Scientist: How does a small helical binder grip a site where exposed hydrophobic side chains lie between an acidic helix and a polar loop? The target is fatty acid binding protein 7, brain, b, from Characoidei.

The target sequence is MDALCGSWKMVKSENVDDYLKALGHDDELRQIGNIVKPMITISQDGDTVVVKTETSVKSSESSFILGQELDHTTIDNRNCKSVVYVDEGQLVHVQKWDGNVTTITREVKDGQMIVTLTFEDAVAVCAYDRV

The 94-residue starting binder is SEEEEKKKEKARKRARKLIDLIQRMVDRLKKLKKEGKGFDDEEFAEMIDERRELADFFFDKLVKLYKEYGLDVEELKRLKKNFKKLFEEIEEEQ

Here is the predicted structure of the unmutated complex.
């Protein structure tokens, strides 16, 4: 967890369009998702993890209590139940809404934060540099 | 018709919201350039490029929407050109 704390800027992404399409998003949101390169700030105080996401279009900040399922409105405007926990050095975020499940993992690899977003057969991989 | 006029007004409201968003992107870039903190020239150029690409996308959507309802697209095209010039001016060192 300590290695993930700090501010991170997206420098590369793969398959974000496929992931957003699988989630059911229209062409407008998908194109926005293909263009933006977010800044993510992660902080932790005890069992509380705060994830702040900033883009040129929209910003959000969400607080999670590790291991506790919470109501969460995602930056892409889904109302879901979220659980965030640490597994083998990865921050795992599971989102459930309308009978669907998506999983977002964050890990530090070779000094970059690698974020993997999985929904059904779609897998997006995003690399972030520390700022 | 009354229904047709309601659709035109809805399209104009969407245009005002997106144009306002684009103006805020420009204003934020100008503020960041004046402050000159936390980024190098290449990083700032990337911020400009991202916002320019979004603005182009939003204007293309608005032109399609205006054509659908028979609204004046020439005003949108002129605004698009004006914003393109603003992004270029921010990109130039002054």
């Amino acid at each position: 967890m300590d290695a993930l704390c700090g501010s991170w800027k997206m420098v590369k992404s793969e398959n974000v369009d496929d992931y957003l399409k699988a989630l059911g998003h229209d062409d407008e949101l998908r194109q926005i998702g293909n263009i933006v390169k977010p800044m993510i700030t992660i902080s932790q105080d005890g069992d509380t993890v705060v994830v702040k996401t900033e883009t040129s279009v929209k910003s959000s900040e969400s607080s999670f209590i590790l291991g506790q399922e919470l109501d969460h409105t995602t930056i892409d405007n889904r109302n879901c139940k979220s659980v965030v926990y640490v597994d083998e050095g990865q921050l795992v975020h599971v989102q459930k809404w309308d009978g669907n499940v998506t999983t977002i993992t964050r890990e530090v690899k070779d000094g970059q934060m690698i974020v993997t977003l999985t929904f059904e057969d779609a897998v997006a991989v995003c690399a972030y540099d520390r700022v | 018709s009354e229904e047709e006029e309601k659709k035109k007004e809805k399209a104009r409201k969407r245009a005002r919201k997106l144009i306002d968003l684009i103006q805020r992107m420009v204003d934020r870039l100008k503020k960041l350039k004046k402050e000159g903190k936390g980024f190098d020239d290449e990083e700032f150029a990337e911020m400009i490029d991202e916002r320019r690409e979004l603005a182009d996308f939003f204007f293309d959507k608005l032109v399609k929407l205006y054509k659908e309802y028979g609204l004046d697209v020439e005003e949108l095209k002129r605004l698009k050109k004006n914003f393109k010039k603003l992004f270029e001016e921010i990109e130039e060192e002054q």

Colleague: It has to cover the hydrophobic patch while giving nearby polar groups suitable partners. All structures and binding effects here are computed, not measured. Initially, binder Leu54 rests on target Ile32, Ile35, Val36 and Val57. Binder Glu50 hydrogen-bonds to target Ser56 and the Lys37 backbone, while binder Arg14 forms a salt bridge with target Glu28.

Scientist: What does p.Met25Gln + p.Arg51Gln do to the binder?

Colleague: It is predicted to be harmful, so the starting design stays. On helix 1, Met25 grazes target Ser56 and Val57, whereas Gln25 packs against Ser56. On helix 2, Gln51 hydrogen-bonds to that serine, which Arg51 only leaned on. Binder Glu50 loses its Ser56 bond but pairs with target Lys9. Either mutation could be responsible.

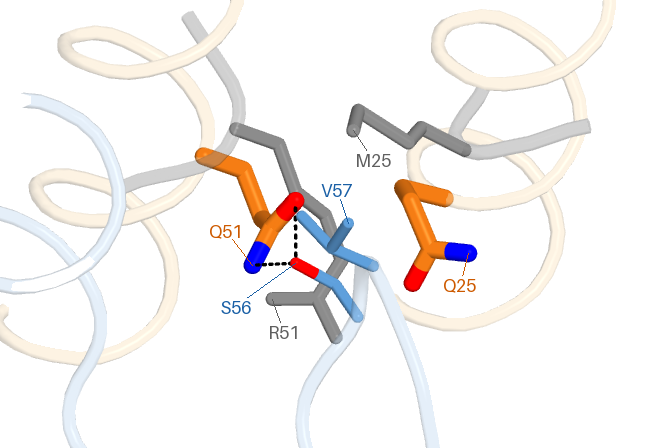
The p.Met25Gln + p.Arg51Gln variant near target Ser56 and Val57, with old side chains gray, new ones orange and target residues blue. In every panel, a dashed line is a polar contact in that particular model; some don't hold up in repeat predictions, and the text doesn't count them.

Scientist: And p.Leu21Met + p.Glu50Asp + p.Phe57His + p.Lys61Glu?

Colleague: That is predicted to be very harmful, and no reliable binding arrangement emerges. Glu61 would put negative charge beside target Glu28, where lysine sat, and the shorter Asp50 might not reach glutamate's partners. Both explanations are inferences.

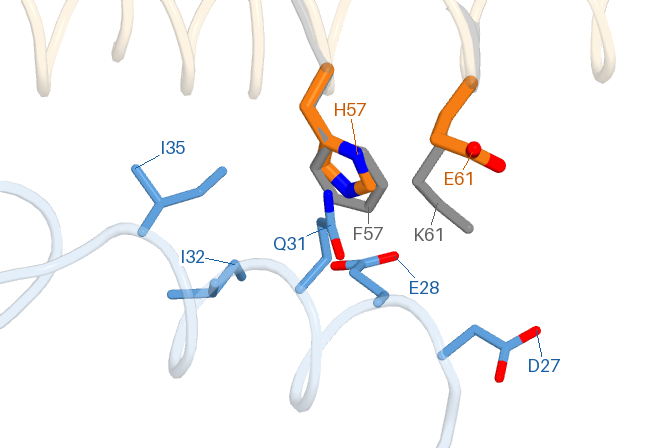
The p.Phe57His and p.Lys61Glu mutations, overlaid on the earlier pose, with target Asp27, Glu28, Gln31, Ile32 and Ile35.

Scientist: How about p.Arg51Ser + p.Glu74Ser?

Colleague: The pair is predicted to be helpful and becomes the best design so far. Ser51 hydrogen-bonds to target Ser56 in place of binder Glu50, while position 74, on helix 3, makes no lasting contact either way. The binder shifts, bringing its Leu18 onto target Glu28, its Met25 onto target Val57 and its Arg28 into a salt bridge with target Glu54. Shedding arginine's bulk may allow this, though neither mutation is isolated.

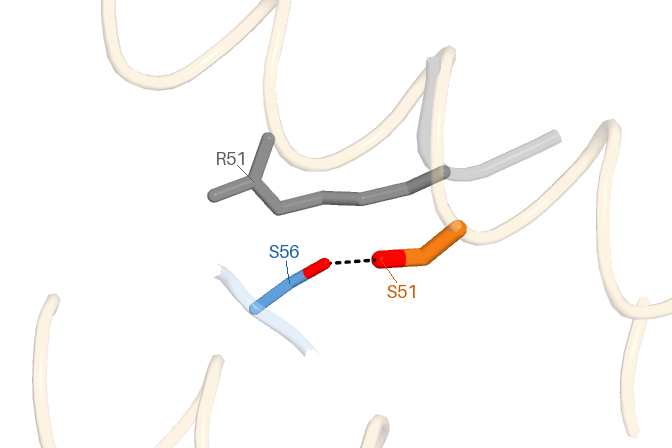
The p.Arg51Ser mutation beside target Ser56.

Scientist: What follows from p.Arg28His?

Colleague: Histidine is predicted to be helpful and is carried forward. This helix 1 position gives up its salt bridge with target Glu54, keeps hydrogen bonds to target Ser59 and the Thr55 backbone, and extends its packing along the loop to Val57. Binder Glu50 also regains Ser56 from Ser51. A compact polar ring seems to fit here better than a long charged chain.

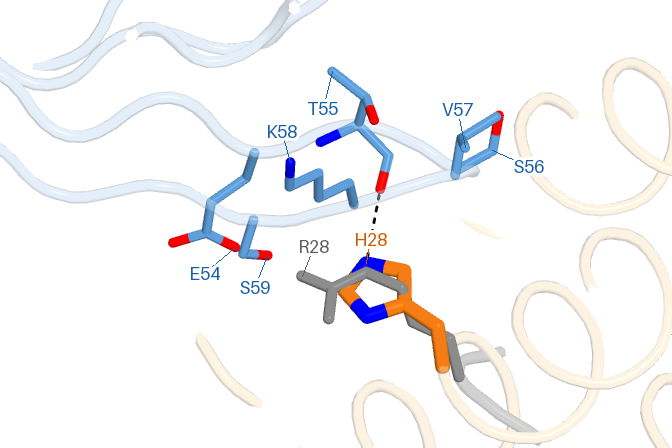
The p.Arg28His mutation against target Glu54 through Ser59.

Scientist: What about p.Leu29Gln + p.Ser51Gly + p.Phe57Tyr + p.Lys61Phe?

Colleague: The set is predicted to be harmful and is dropped. Gln29 swaps packing on target Ser56 for a backbone hydrogen bond, Gly51 loses a faint contact, and Tyr57 keeps phenylalanine's place on target Gln31. Phe61 cannot make lysine's salt bridges with target Asp27 and Glu28. That loss may matter, as may glycine's tendency to loosen helices.

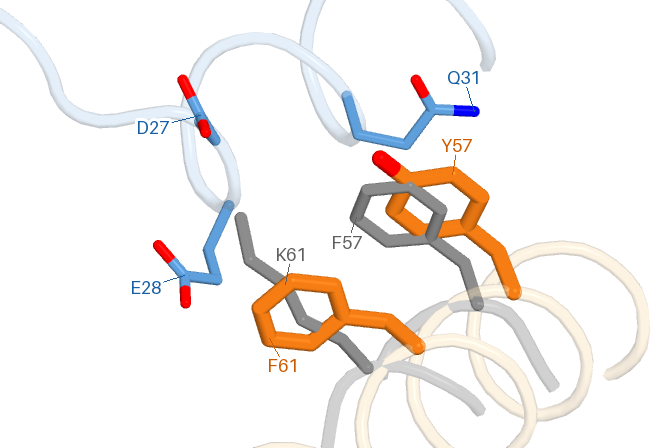
The p.Phe57Tyr and p.Lys61Phe mutations near target Asp27, Glu28 and Gln31.

Scientist: Take p.Leu18Val + p.His28Asn + p.Phe57Ile + p.Glu91Lys.

Colleague: Together they are predicted to be harmless, but bring no gain and are not kept. Val18 still meets target Glu28, Ile57 only brushes target Gln31 and Ile35, and position 91 stays clear. Asn28 replaces histidine's broad contact with hydrogen bonds to the target's Ser56 and Val57 backbone, suggesting that another compact polar residue can serve.

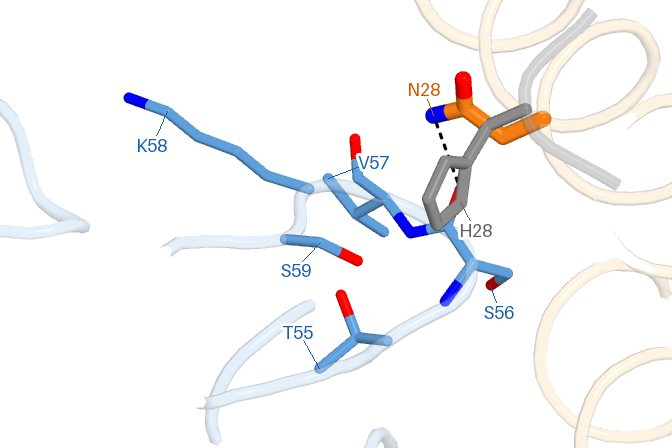
The p.His28Asn mutation beside target Thr55 through Ser59.

Scientist: Does p.Glu2Met + p.Arg52Glu matter?

Colleague: It is predicted to be harmless and is left out. Neither position engages the target before or after, which probably explains the unchanged result.

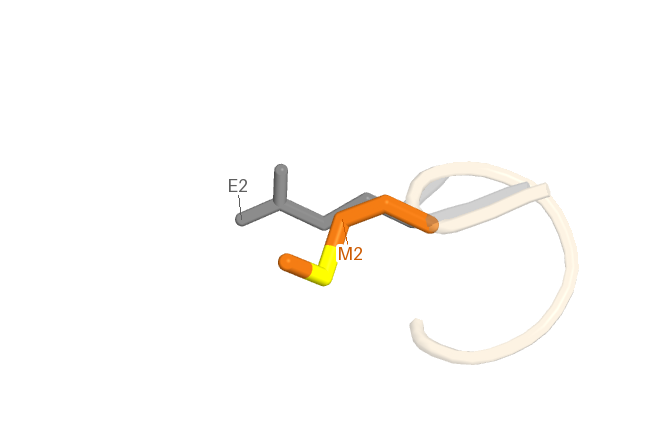
The p.Glu2Met mutation, with no target residue close enough to draw.

Scientist: What happens with p.Glu43Asn + p.Glu50Thr?

Colleague: This helix 2 variant is predicted to be harmful and is discarded. Asn43 exchanges packing on target Met39 for a hydrogen bond to target Lys9. Thr50 retains target Ile35 but loses Val36 and the bonds to Lys37 and Ser56. Threonine's short reach is a plausible cause.

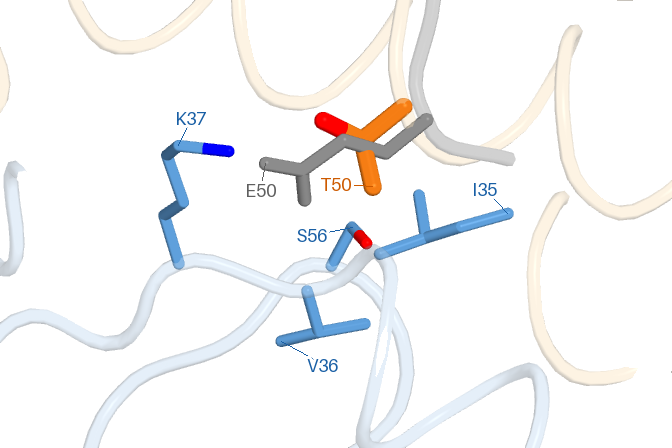
The p.Glu50Thr mutation with target Ile35, Val36, Lys37 and Ser56.

Scientist: And p.Leu18Tyr + p.Leu32Thr + p.Glu50Tyr + p.Phe58Asn?

Colleague: The combination is predicted to be severely harmful, leaving no trustworthy model of the complex. Tyr50 replaces the hydrogen-bonding glutamate, and Asn58 removes a ring that covered target Glu28 and Ile32. Tyr18 adds bulk and Thr32 polarity, so the blame cannot be assigned.

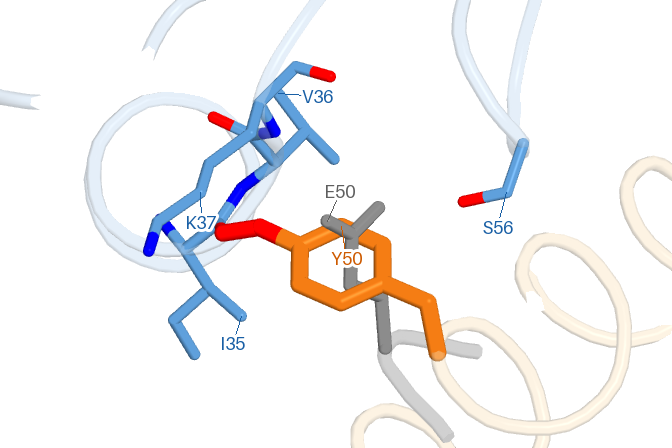
The p.Glu50Tyr mutation with target Ile35, Val36, Lys37 and Ser56.

Scientist: How does p.Leu32Glu + p.Glu50Gln + p.Ser51Met + p.Lys61Arg fare?

Colleague: It is predicted to be strongly harmful and is not adopted. Glu32 brings negative charge near target Glu54, which leucine merely skimmed. Gln50 keeps target Ile35 and Ser56 but loses Val36 and the Lys37 backbone bond. Met51 finds no partner, and Arg61 pairs with target Asp27 but not Glu28. Repulsion and the lost backbone bond may both contribute.

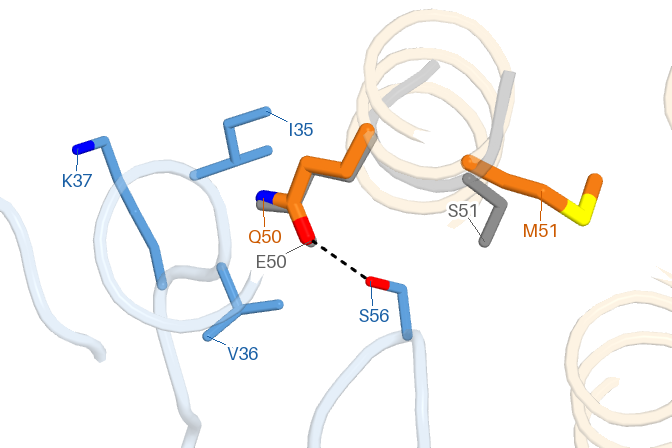
The p.Glu50Gln and p.Ser51Met mutations near target Ile35, Val36, Lys37 and Ser56.

Scientist: What about p.Arg24Gly + p.Gly38Ser + p.Glu43Thr + p.Leu65Ile?

Colleague: These are predicted to be helpful together, giving the best design so far. In a binder loop, Ser38 supplies a hydroxyl that glycine lacked and bonds to target Glu54. Thr43 packs on target Lys9 as well as Met39, while positions 24 and 65 remain without steady contacts. The added interactions may explain the gain, but the credit belongs to the group.

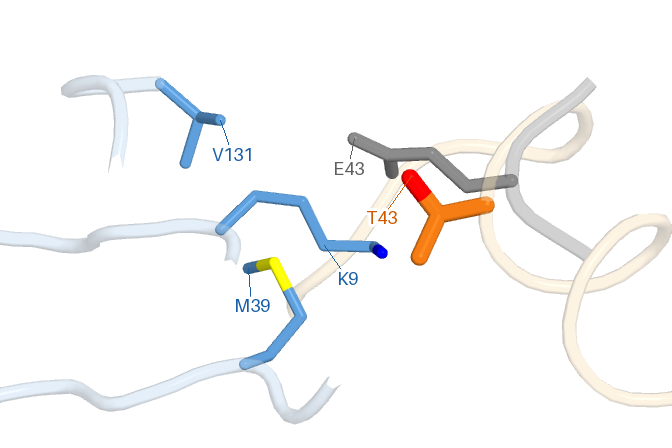
The p.Glu43Thr mutation with target Lys9, Met39 and Val131.

Scientist: Does p.Lys34Arg change anything?

Colleague: It is predicted to be harmless and is not retained. Neither side chain engages the target from this helix 1 position. Elsewhere, binder Lys17 loses a salt bridge with target Asp26 and binder Lys61 packs on target Glu28, with little net effect.

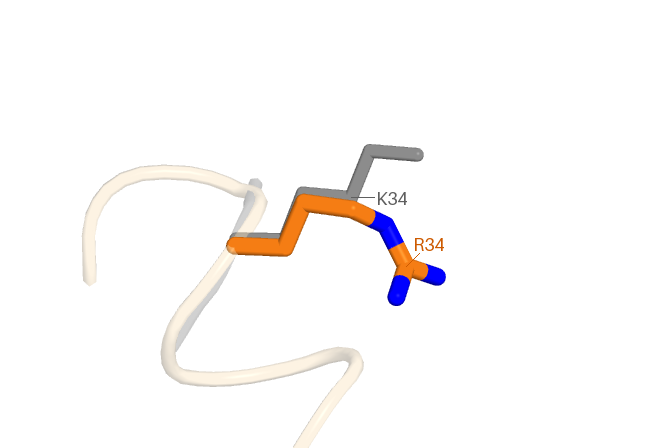
The p.Lys34Arg mutation, with no target residue near enough to show.

Scientist: And p.Glu50Pro?

Colleague: Proline is predicted to be highly harmful, so glutamate stays. Only the packing on target Ile35 survives, while the Val36 contact and the bonds to Lys37 and Ser56 disappear. Proline may also distort helix 2, but every variant replacing Glu50 fares worse, which suggests that glutamate itself matters.

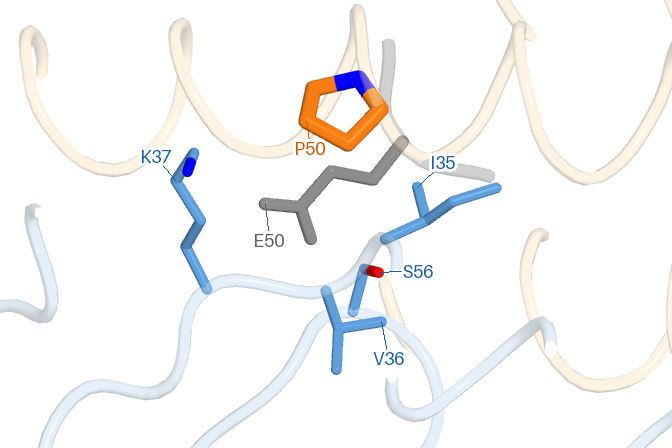
The p.Glu50Pro mutation beside target Ile35, Val36, Lys37 and Ser56.

Scientist: What does p.Met25Ser do?

Colleague: Serine is predicted to be harmful, and methionine remains. Packing on target Val57 gives way to a hydrogen bond with the target's Ser56 backbone. That apparently cannot replace hydrophobic cover, consistent with the earlier variant containing Gln25.

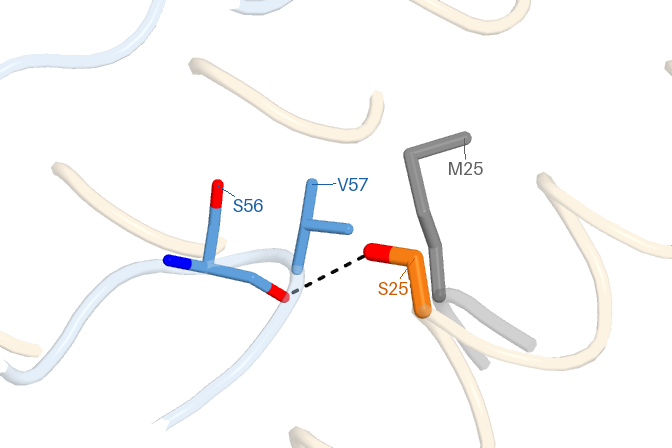
The p.Met25Ser mutation near target Ser56 and Val57.

Scientist: How about p.Lys30Glu + p.Lys61Arg?

Colleague: The pair is predicted to be harmless, leaving the best design so far unchanged. Position 30 stays out of contact. Arg61 loses target Asp27 but keeps the salt bridge with Glu28, so either positive side chain seems adequate.

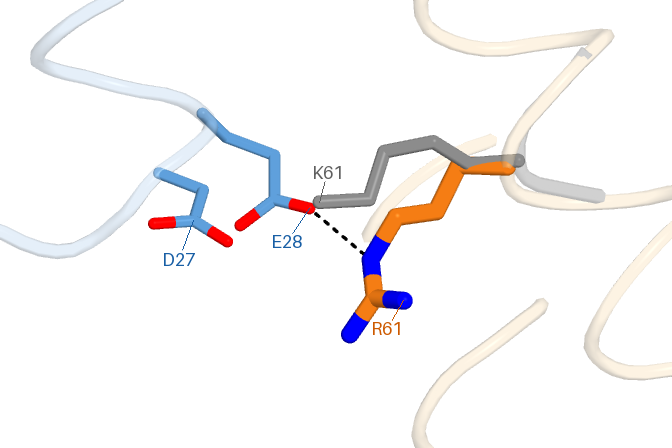
The p.Lys61Arg mutation facing target Asp27 and Glu28.

Scientist: And p.Leu54Ile?

Colleague: Isoleucine is predicted to be harmless, with no advantage, so leucine stays. It loses target Gln31 but still covers Ile32 and Ile35, probably the contacts that matter more.

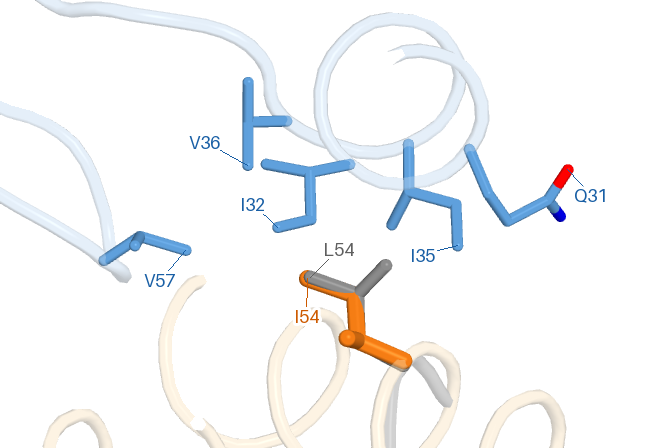
The p.Leu54Ile mutation with target Gln31, Ile32, Ile35, Val36 and Val57.

Scientist: Which design is best overall?

Colleague: The one carrying p.Arg24Gly + p.Arg28His + p.Gly38Ser + p.Glu43Thr + p.Arg51Ser + p.Leu65Ile + p.Glu74Ser. It is predicted to bind far better than the starting design, with a confidently modelled interface.

Its sequence is SEEEEKKKEKARKRARKLIDLIQGMVDHLKKLKKEGKSFDDETFAEMIDESRELADFFFDKLVKIYKEYGLDVSELKRLKKNFKKLFEEIEEEQ

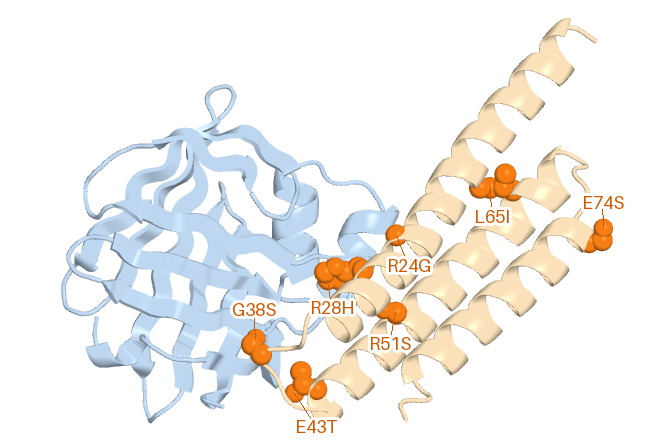
The whole final complex, with the target pale blue, the binder pale orange and side chains differing from the start as orange spheres.

Scientist: So what does this target want from a binder?

Colleague: The predictions favor glutamate at binder position 50, reaching target Ser56 and the Lys37 backbone. They favor hydrophobic cover, with Met25 on target Val57, leucine or isoleucine at 54 on target Ile32 and Ile35, and Phe58 alongside. Binder position 28 suits a compact polar residue against the loop, and positive side chains at 14, 17 and 61 complement the target's acidic Asp26 to Glu28 stretch. Small hydroxyl-bearing residues at 38, 43 and 51 appear useful, though only in combinations.

The predictions argue against replacing Glu50 or putting a small polar residue at 25. Less certainly, they discourage removing the positive charge at 61 or placing an acid near target Glu54.